User: The target is a DUF1830 domain-containing protein from Synechococcaceae.

Target sequence: MTTGTCLYRNTSNQIVILRCIGPETFFQEKVVFPFEDWLFRCPPRSRVDIWTHGLTGAEQLDSINAEDLLLPAEVVPPGGG

Starting minibinder: SPSPFAFKMHDAVIYMFEQIRKGRPVTFASVAREVPGITREELRRIVKEILEQIREAGLYSRGYRELARIAERLLKEVQ

Predicted structure:
């Protein structure tokens, strides 16, 4: 499976839940704090859904193609993958 | 839809930040009242994740320092 390194930046004051869903049952889930980054690996054809847990229950805030979050190989930090 | 664990972590961290603003203590019992069904093992996982995220991102603001202190105390409580 081909993978790339993605960076998600939470530019809000909300705590969000990210779900990365990709081919061949690829799946990751992460709670991201306000104004924090999440550096992760996934297949480029993955989708990243952004959720919150509001007063009325689960709410999806956005859906992003992982390809739009890819870092170029020369930018990827050492030891982070 | 997010996992039950992800919702519990989301709600627990919001609760902890609220208690920091109010100057109120946080214990397993108080988290359990706010986050129905949370177990000691789940809270242990959550506080470890909080500490890891703070360390990795270098979050040094007062709010995050207080969150780290709460997480460390909870970790001792639920170990």
């Amino acid at each position: 499976m081909t993978t790339g390194t993605c960076l998600y930046r939470n530019t809000s004051n909300q705590i969000v839940i990210l779900r990365c869903i990709g081919p061949e049952t690829f799946f990751q889930e992460k709670v991201v704090f306000p104004f924090e980054d999440w550096l992760f690996r996934c297949p480029p054809r993955s989708r990243v859904d952004i959720w919150t847990h509001g007063l009325t229950g689960a709410e999806q805030l956005d859906s992003i193609n992982a390809e739009d979050l890819l870092l170029p190989a020369e930018v990827v930090p050492p030891g982070g993958g | 839809s997010p996992s039950p664990f992800a919702f519990k972590m989301h709600d627990a961290v919001i609760y902890m930040f609220e208690q920091i603003r109010k100057g109120r203590p946080v214990t397993f019992a108080s988290v359990a009242r706010e986050v129905p069904g949370i177990t000691r093992e789940e809270l242990r996982r959550i506080v470890k994740e909080i500490l890891e995220q703070i360390r990795e991102a270098g979050l040094y603001s007062r709010g995050y320092r207080e969150l780290a202190r709460i997480a460390e105390r909870l970790l001792k409580e639920v170990q």

Model: All structures and binding effects here come from prediction, not from laboratory measurement.

User: Do F7L, H10R, V13I and Q53S together give the target a stronger partner than the starting design?

Model: No, a weaker one is predicted. On the binder's first helix, Leu7 only grazes the target, Arg10 trades hydrogen bonds with target Thr52 and the Ile15 backbone for others, and Ile13 packs as valine did. On the third helix, Ser53 bonds to target Lys30 but loses the Val31 backbone bond. No single edit can be blamed.

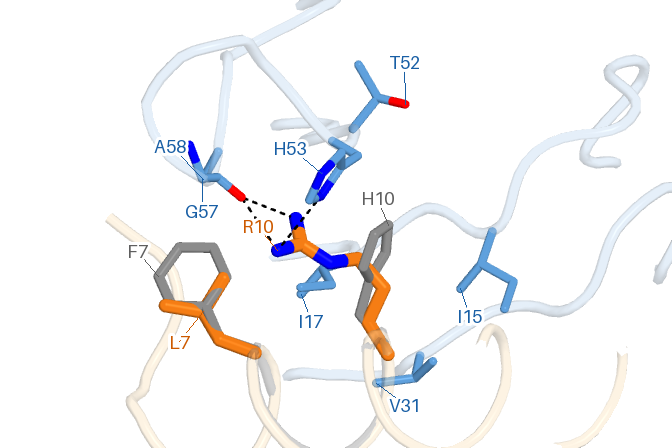
H10R and F7L near target Ile15, Ile17, Thr52 and His53, with old side chains gray, new ones orange and target residues blue. Dashes in these pictures mark polar contacts in a single prediction; a bond that most other predictions lack is treated as absent in the text.

User: Report the expected binding outcome of F7S with I50L relative to the running best.

Model: Likely much impaired. Binder Phe7 lies against target Ile17, His53 and Ala58, while the small, polar serine reaches only His53. Leu50 still meets target Phe33. Losing a hydrophobic side chain at position 7 may be the cost, though neither edit is isolated.

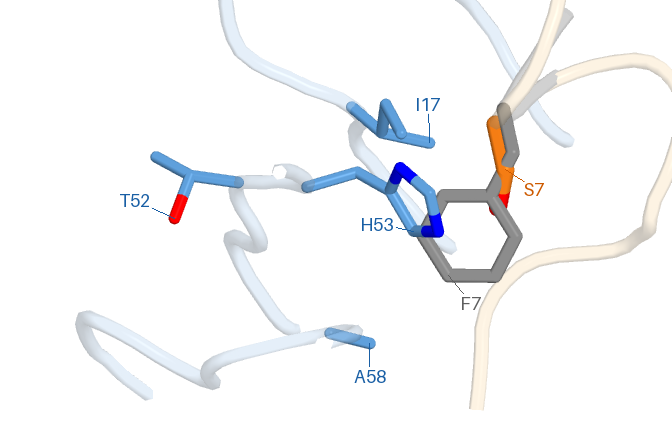
F7S beside target Ile17, His53 and Ala58.

User: Does F7Y improve complementarity with the target?

Model: No, predicted binding worsens sharply. Tyrosine touches the same target residues as phenylalanine, so the contacts do not explain it. Its added hydroxyl may be costly to bury in a largely nonpolar spot.

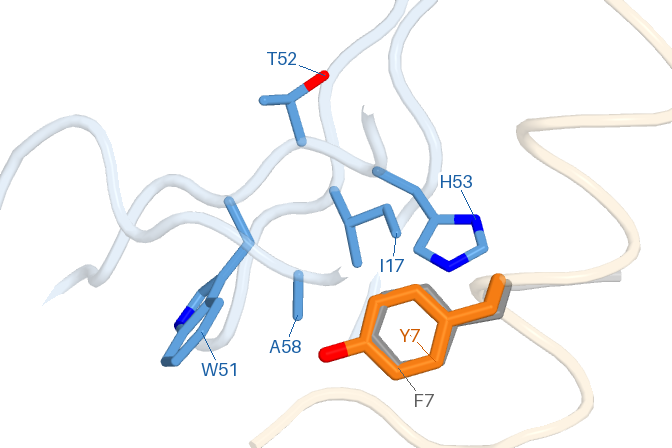
F7Y beside target Ile17, His53 and Ala58.

User: Does Y64V lose or gain affinity?

Model: It is predicted to lose affinity. Tyr64, on the binder's fourth helix, rests against target Phe33 and hydrogen-bonds to the Pro34 backbone. Valine does neither, presumably because it is shorter and lacks the hydroxyl.

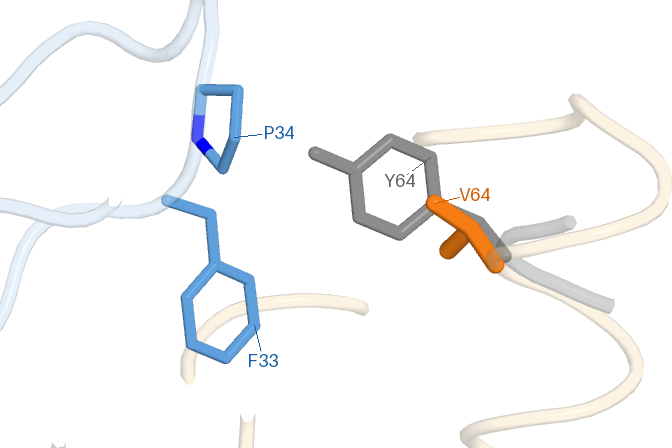
Y64V near target Phe33 and Pro34.

User: Would P2A, D11E, V13F and Q53S make a stronger partner?

Model: No, a far weaker one in the model, which finds no reliable binding position. In the running best, Pro2 nestles against target Ile17, Arg19 and Trp51, Asp11 bonds to target His53, Val13 touches target Ile15 and Phe33, and Gln53 bonds to the target backbone. With all these changed, the cause stays open.

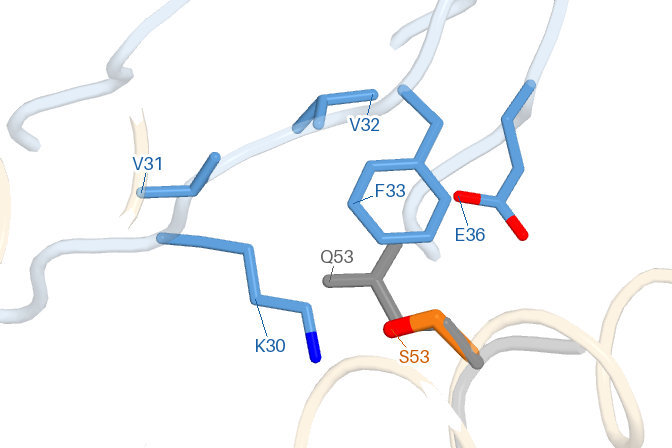
Q53S overlaid on the running best's pose, near target Lys30, Val31, Phe33 and Glu36.

User: What binding outcome is expected for P2F with H10Q?

Model: Likely severely impaired, with no dependable placement on the target. Binder His10 lies against target Ile15, Ile17 and His53 while hydrogen-bonding to Thr52 and the Ile15 backbone. Flexible glutamine may not reproduce that ring's fit, but replacing Pro2 with a bulkier residue could also matter.

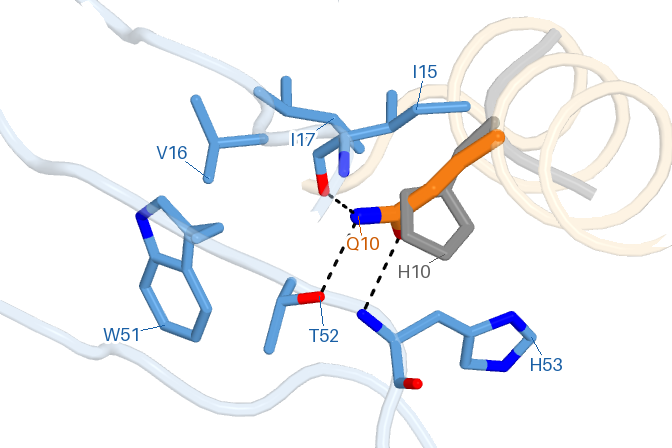
H10Q among target Ile15, Ile17, Thr52 and His53.

User: Do I50D and L67Q improve the fit at the interface?

Model: No, computed binding is far worse, and the complex is uncertain. Binder Ile50 presses on target Phe33, and binder Leu67 brushes it. Charged and polar replacements probably suit that aromatic ring poorly, and might also loosen the binder's own core.

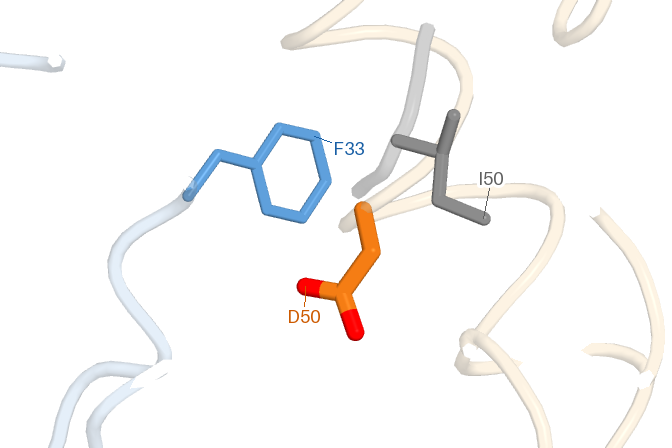
I50D overlaid on the running best's pose, beside target Phe33.

User: Does affinity rise or fall with F17A and L59I?

Model: It falls in the prediction. Binder Phe17 covers target Ile15 and binder Leu59 leans on target Glu36, but neither replacement keeps steady contact. Less buried surface is a plausible cause, and either edit could be responsible.

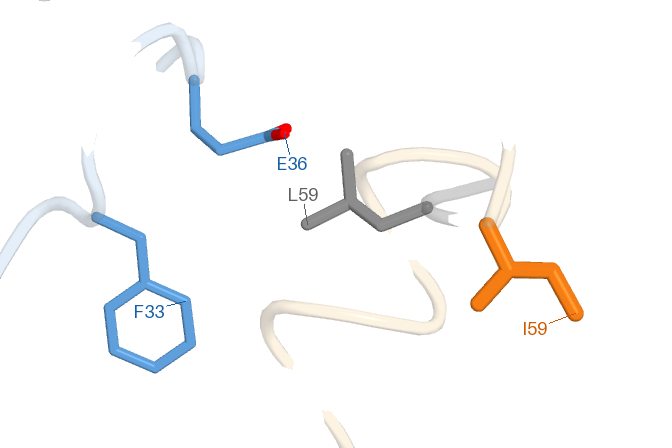
L59I near target Phe33 and Glu36.

User: Is D11R a stronger partner than the running best?

Model: No, it is expected to be weaker. Binder Asp11 touches and hydrogen-bonds to target His53, whereas arginine finds no lasting partner. A short hydrogen-bond acceptor seems to suit that histidine better than a long, positive side chain.

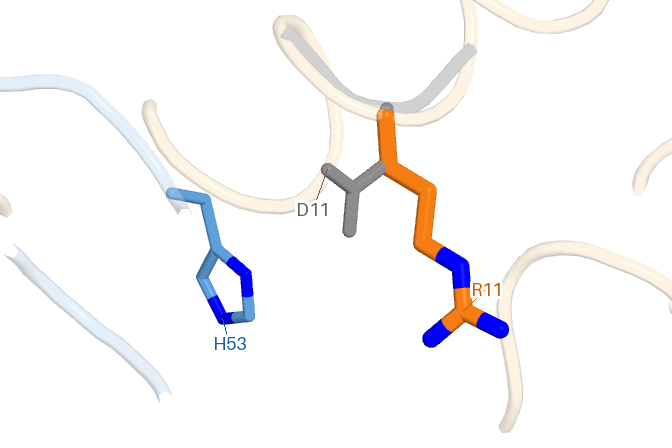
D11R near target His53.

User: Report the expected effect of S3R with I50L on binding.

Model: Likely greatly impaired, and the model cannot place the binder with confidence. Ser3, in the binder's opening loop, hydrogen-bonds to target Glu29 through both backbone and side chain. Arginine offers an opposite charge to that glutamate but may be too long for this arrangement. I50L, beside target Phe33, could contribute too.

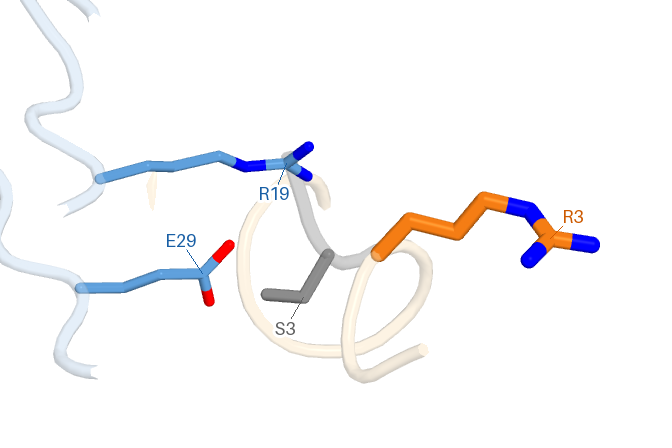
S3R near target Arg19 and Glu29.

User: Do E42D and R45E improve complementarity?

Model: Yes, predicted binding improves, and this becomes the running best. Neither position, on the binder's third helix, steadily touches the target before or after. Elsewhere, binder Leu59 picks up target Phe33, while binder Ile50 loses it and Tyr64 loses its backbone bond. These shifts do not explain the gain.

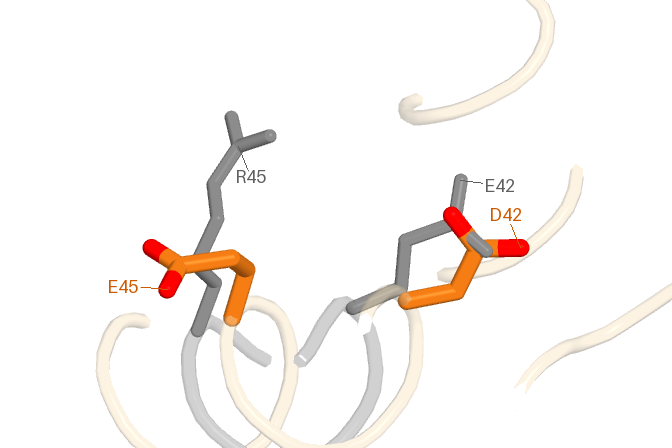
E42D and R45E, with no target residue close enough to be drawn.

User: Does I14A lose or gain affinity against that design?

Model: It gains predicted affinity and is carried forward. Ile14, on the binder's first helix, packs against target Ile15, which alanine only skims. Yet binder Phe17 now reaches target Pro34, and Ile50 and Tyr64 recover their lost interactions, although Leu59 leaves target Phe33. The smaller side chain may let its neighbors settle better.

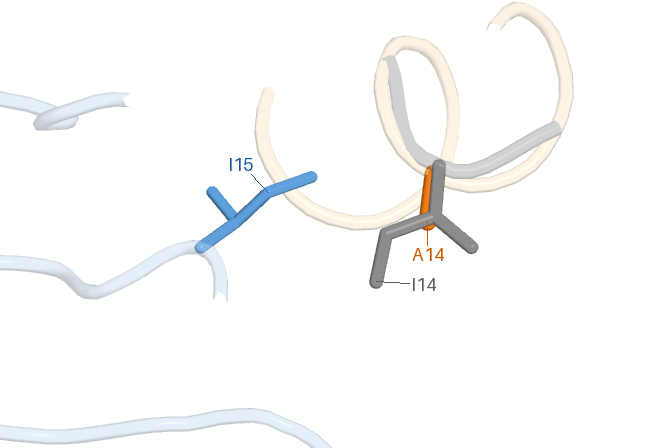
I14A beside target Ile15.

User: Do P2M, H10N, I50M and R62N give the target a stronger partner?

Model: No, a much weaker one is predicted, without a trustworthy pose. Binder Arg62 has no steady contact to lose, but the other edits disturb Pro2 by target Trp51, the hydrogen bonds of His10, and Ile50 by target Phe33. Their effects cannot be separated.

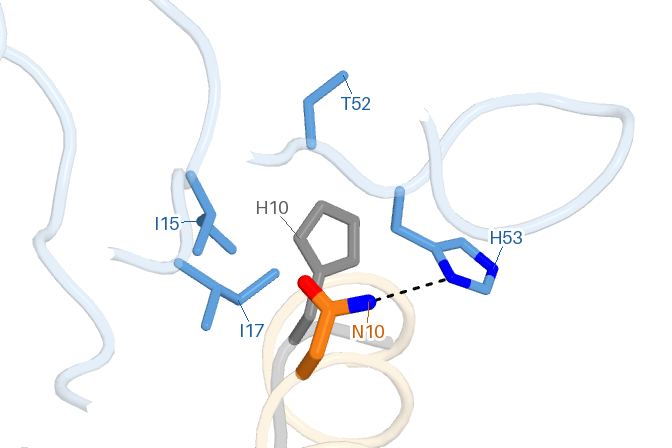
H10N among target Ile15, Ile17, Thr52 and His53.

User: How is binding expected to respond to P2F with V13A?

Model: It is likely to be heavily impaired. Binder Phe2 keeps proline's partners and adds target Ala58, while Ala13 scarcely reaches target Ile15 and Phe33, which valine covered. Thinner packing there or the loss of proline's rigidity could be at fault. An added contact is no guarantee of improvement.

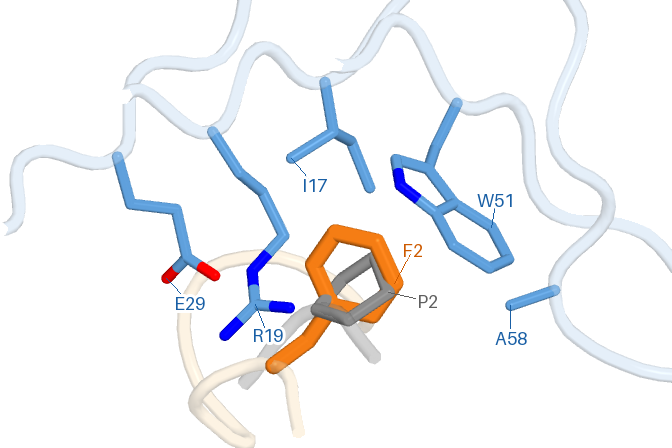
P2F near target Ile17, Arg19, Trp51 and Ala58.

User: Do P4E, F7L, E45R and G58A improve the interface?

Model: Yes, modelled binding improves, giving a new running best. Binder positions 4, 45 and 58 make no steady contact before or after. Leu7 keeps only target His53, but binder Pro2 gains target Ala58, and binder Gln53 gives up target Lys30 while adding a bond to the Phe33 backbone. Replacing proline and glycine may steady the helices, though no edit earns the credit alone. Leucine is evidently tolerated at position 7 in this setting, and the earlier gain seems not to depend on keeping Glu45.

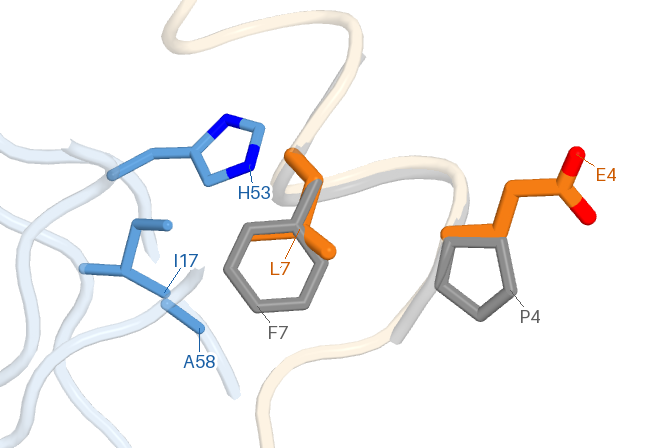
F7L and P4E, with target Ile17, His53 and Ala58.

User: Does the variant with A6E and L7N lose or gain affinity?

Model: It loses a great deal of predicted affinity, and its placement is unreliable. Binder Ala6 sits against target Ile17 and Glu29, where glutamate could bring crowding and charge repulsion. Asparagine also makes position 7 polar beside target His53. Either could be harmful.

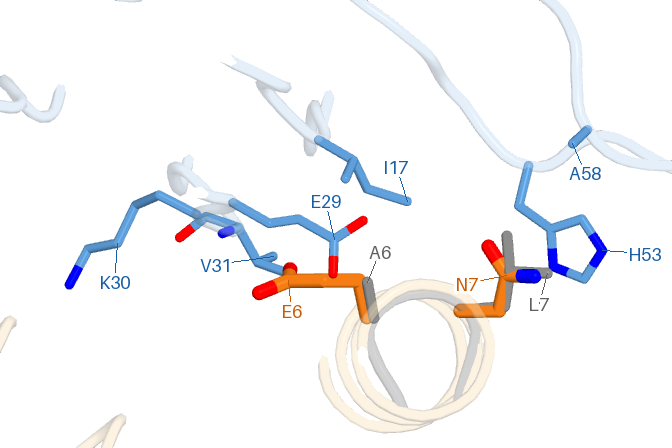
A6E and L7N overlaid on the running best's pose, near target Ile17, Glu29 and His53.

User: Which design is best overall?

Model: The one carrying P4E, F7L, I14A, E42D and G58A, with position 45 back to arginine. It is predicted to bind far better than the start, with a confidently modelled interface.

Final sequence: SPSEFALKMHDAVAYMFEQIRKGRPVTFASVAREVPGITREDLRRIVKEILEQIREAALYSRGYRELARIAERLLKEVQ

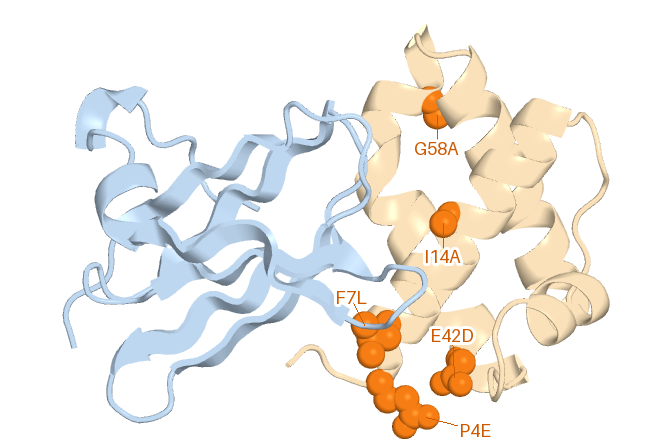
The final complex, with the target pale blue, the binder pale orange and side chains that differ from the start as orange spheres.

User: What does this target want from a binder?

Model: The predictions favor nonpolar cover for target Ile15, Ile17 and Phe33, edged with hydrogen bonds. On the binder, that means compact Pro2 and Ala6 by target Ile17, Met9, Val13 and Phe17 over the Ile15 and Phe33 region, and Ile50, Ile54 and Tyr64 around Phe33. Position 7 favors leucine or phenylalanine, and position 14 favors alanine over isoleucine.

The favored polar pairings are binder Ser3 with target Glu29, binder His10 with target Thr52 and nearby backbone, binder Asp11 with target His53, binder Glu49 with target Lys30, and binder Gln53 and Tyr64 with the target backbone from Val31 to Pro34.

Single edits argue against tyrosine at binder position 7, arginine at 11 and valine at 64. Less certainly, since these changes came in groups, the predictions discourage replacing Pro2, Ser3, His10 or Gln53, shrinking Val13 or Phe17, and putting polar or charged side chains at 6, 7 or 50.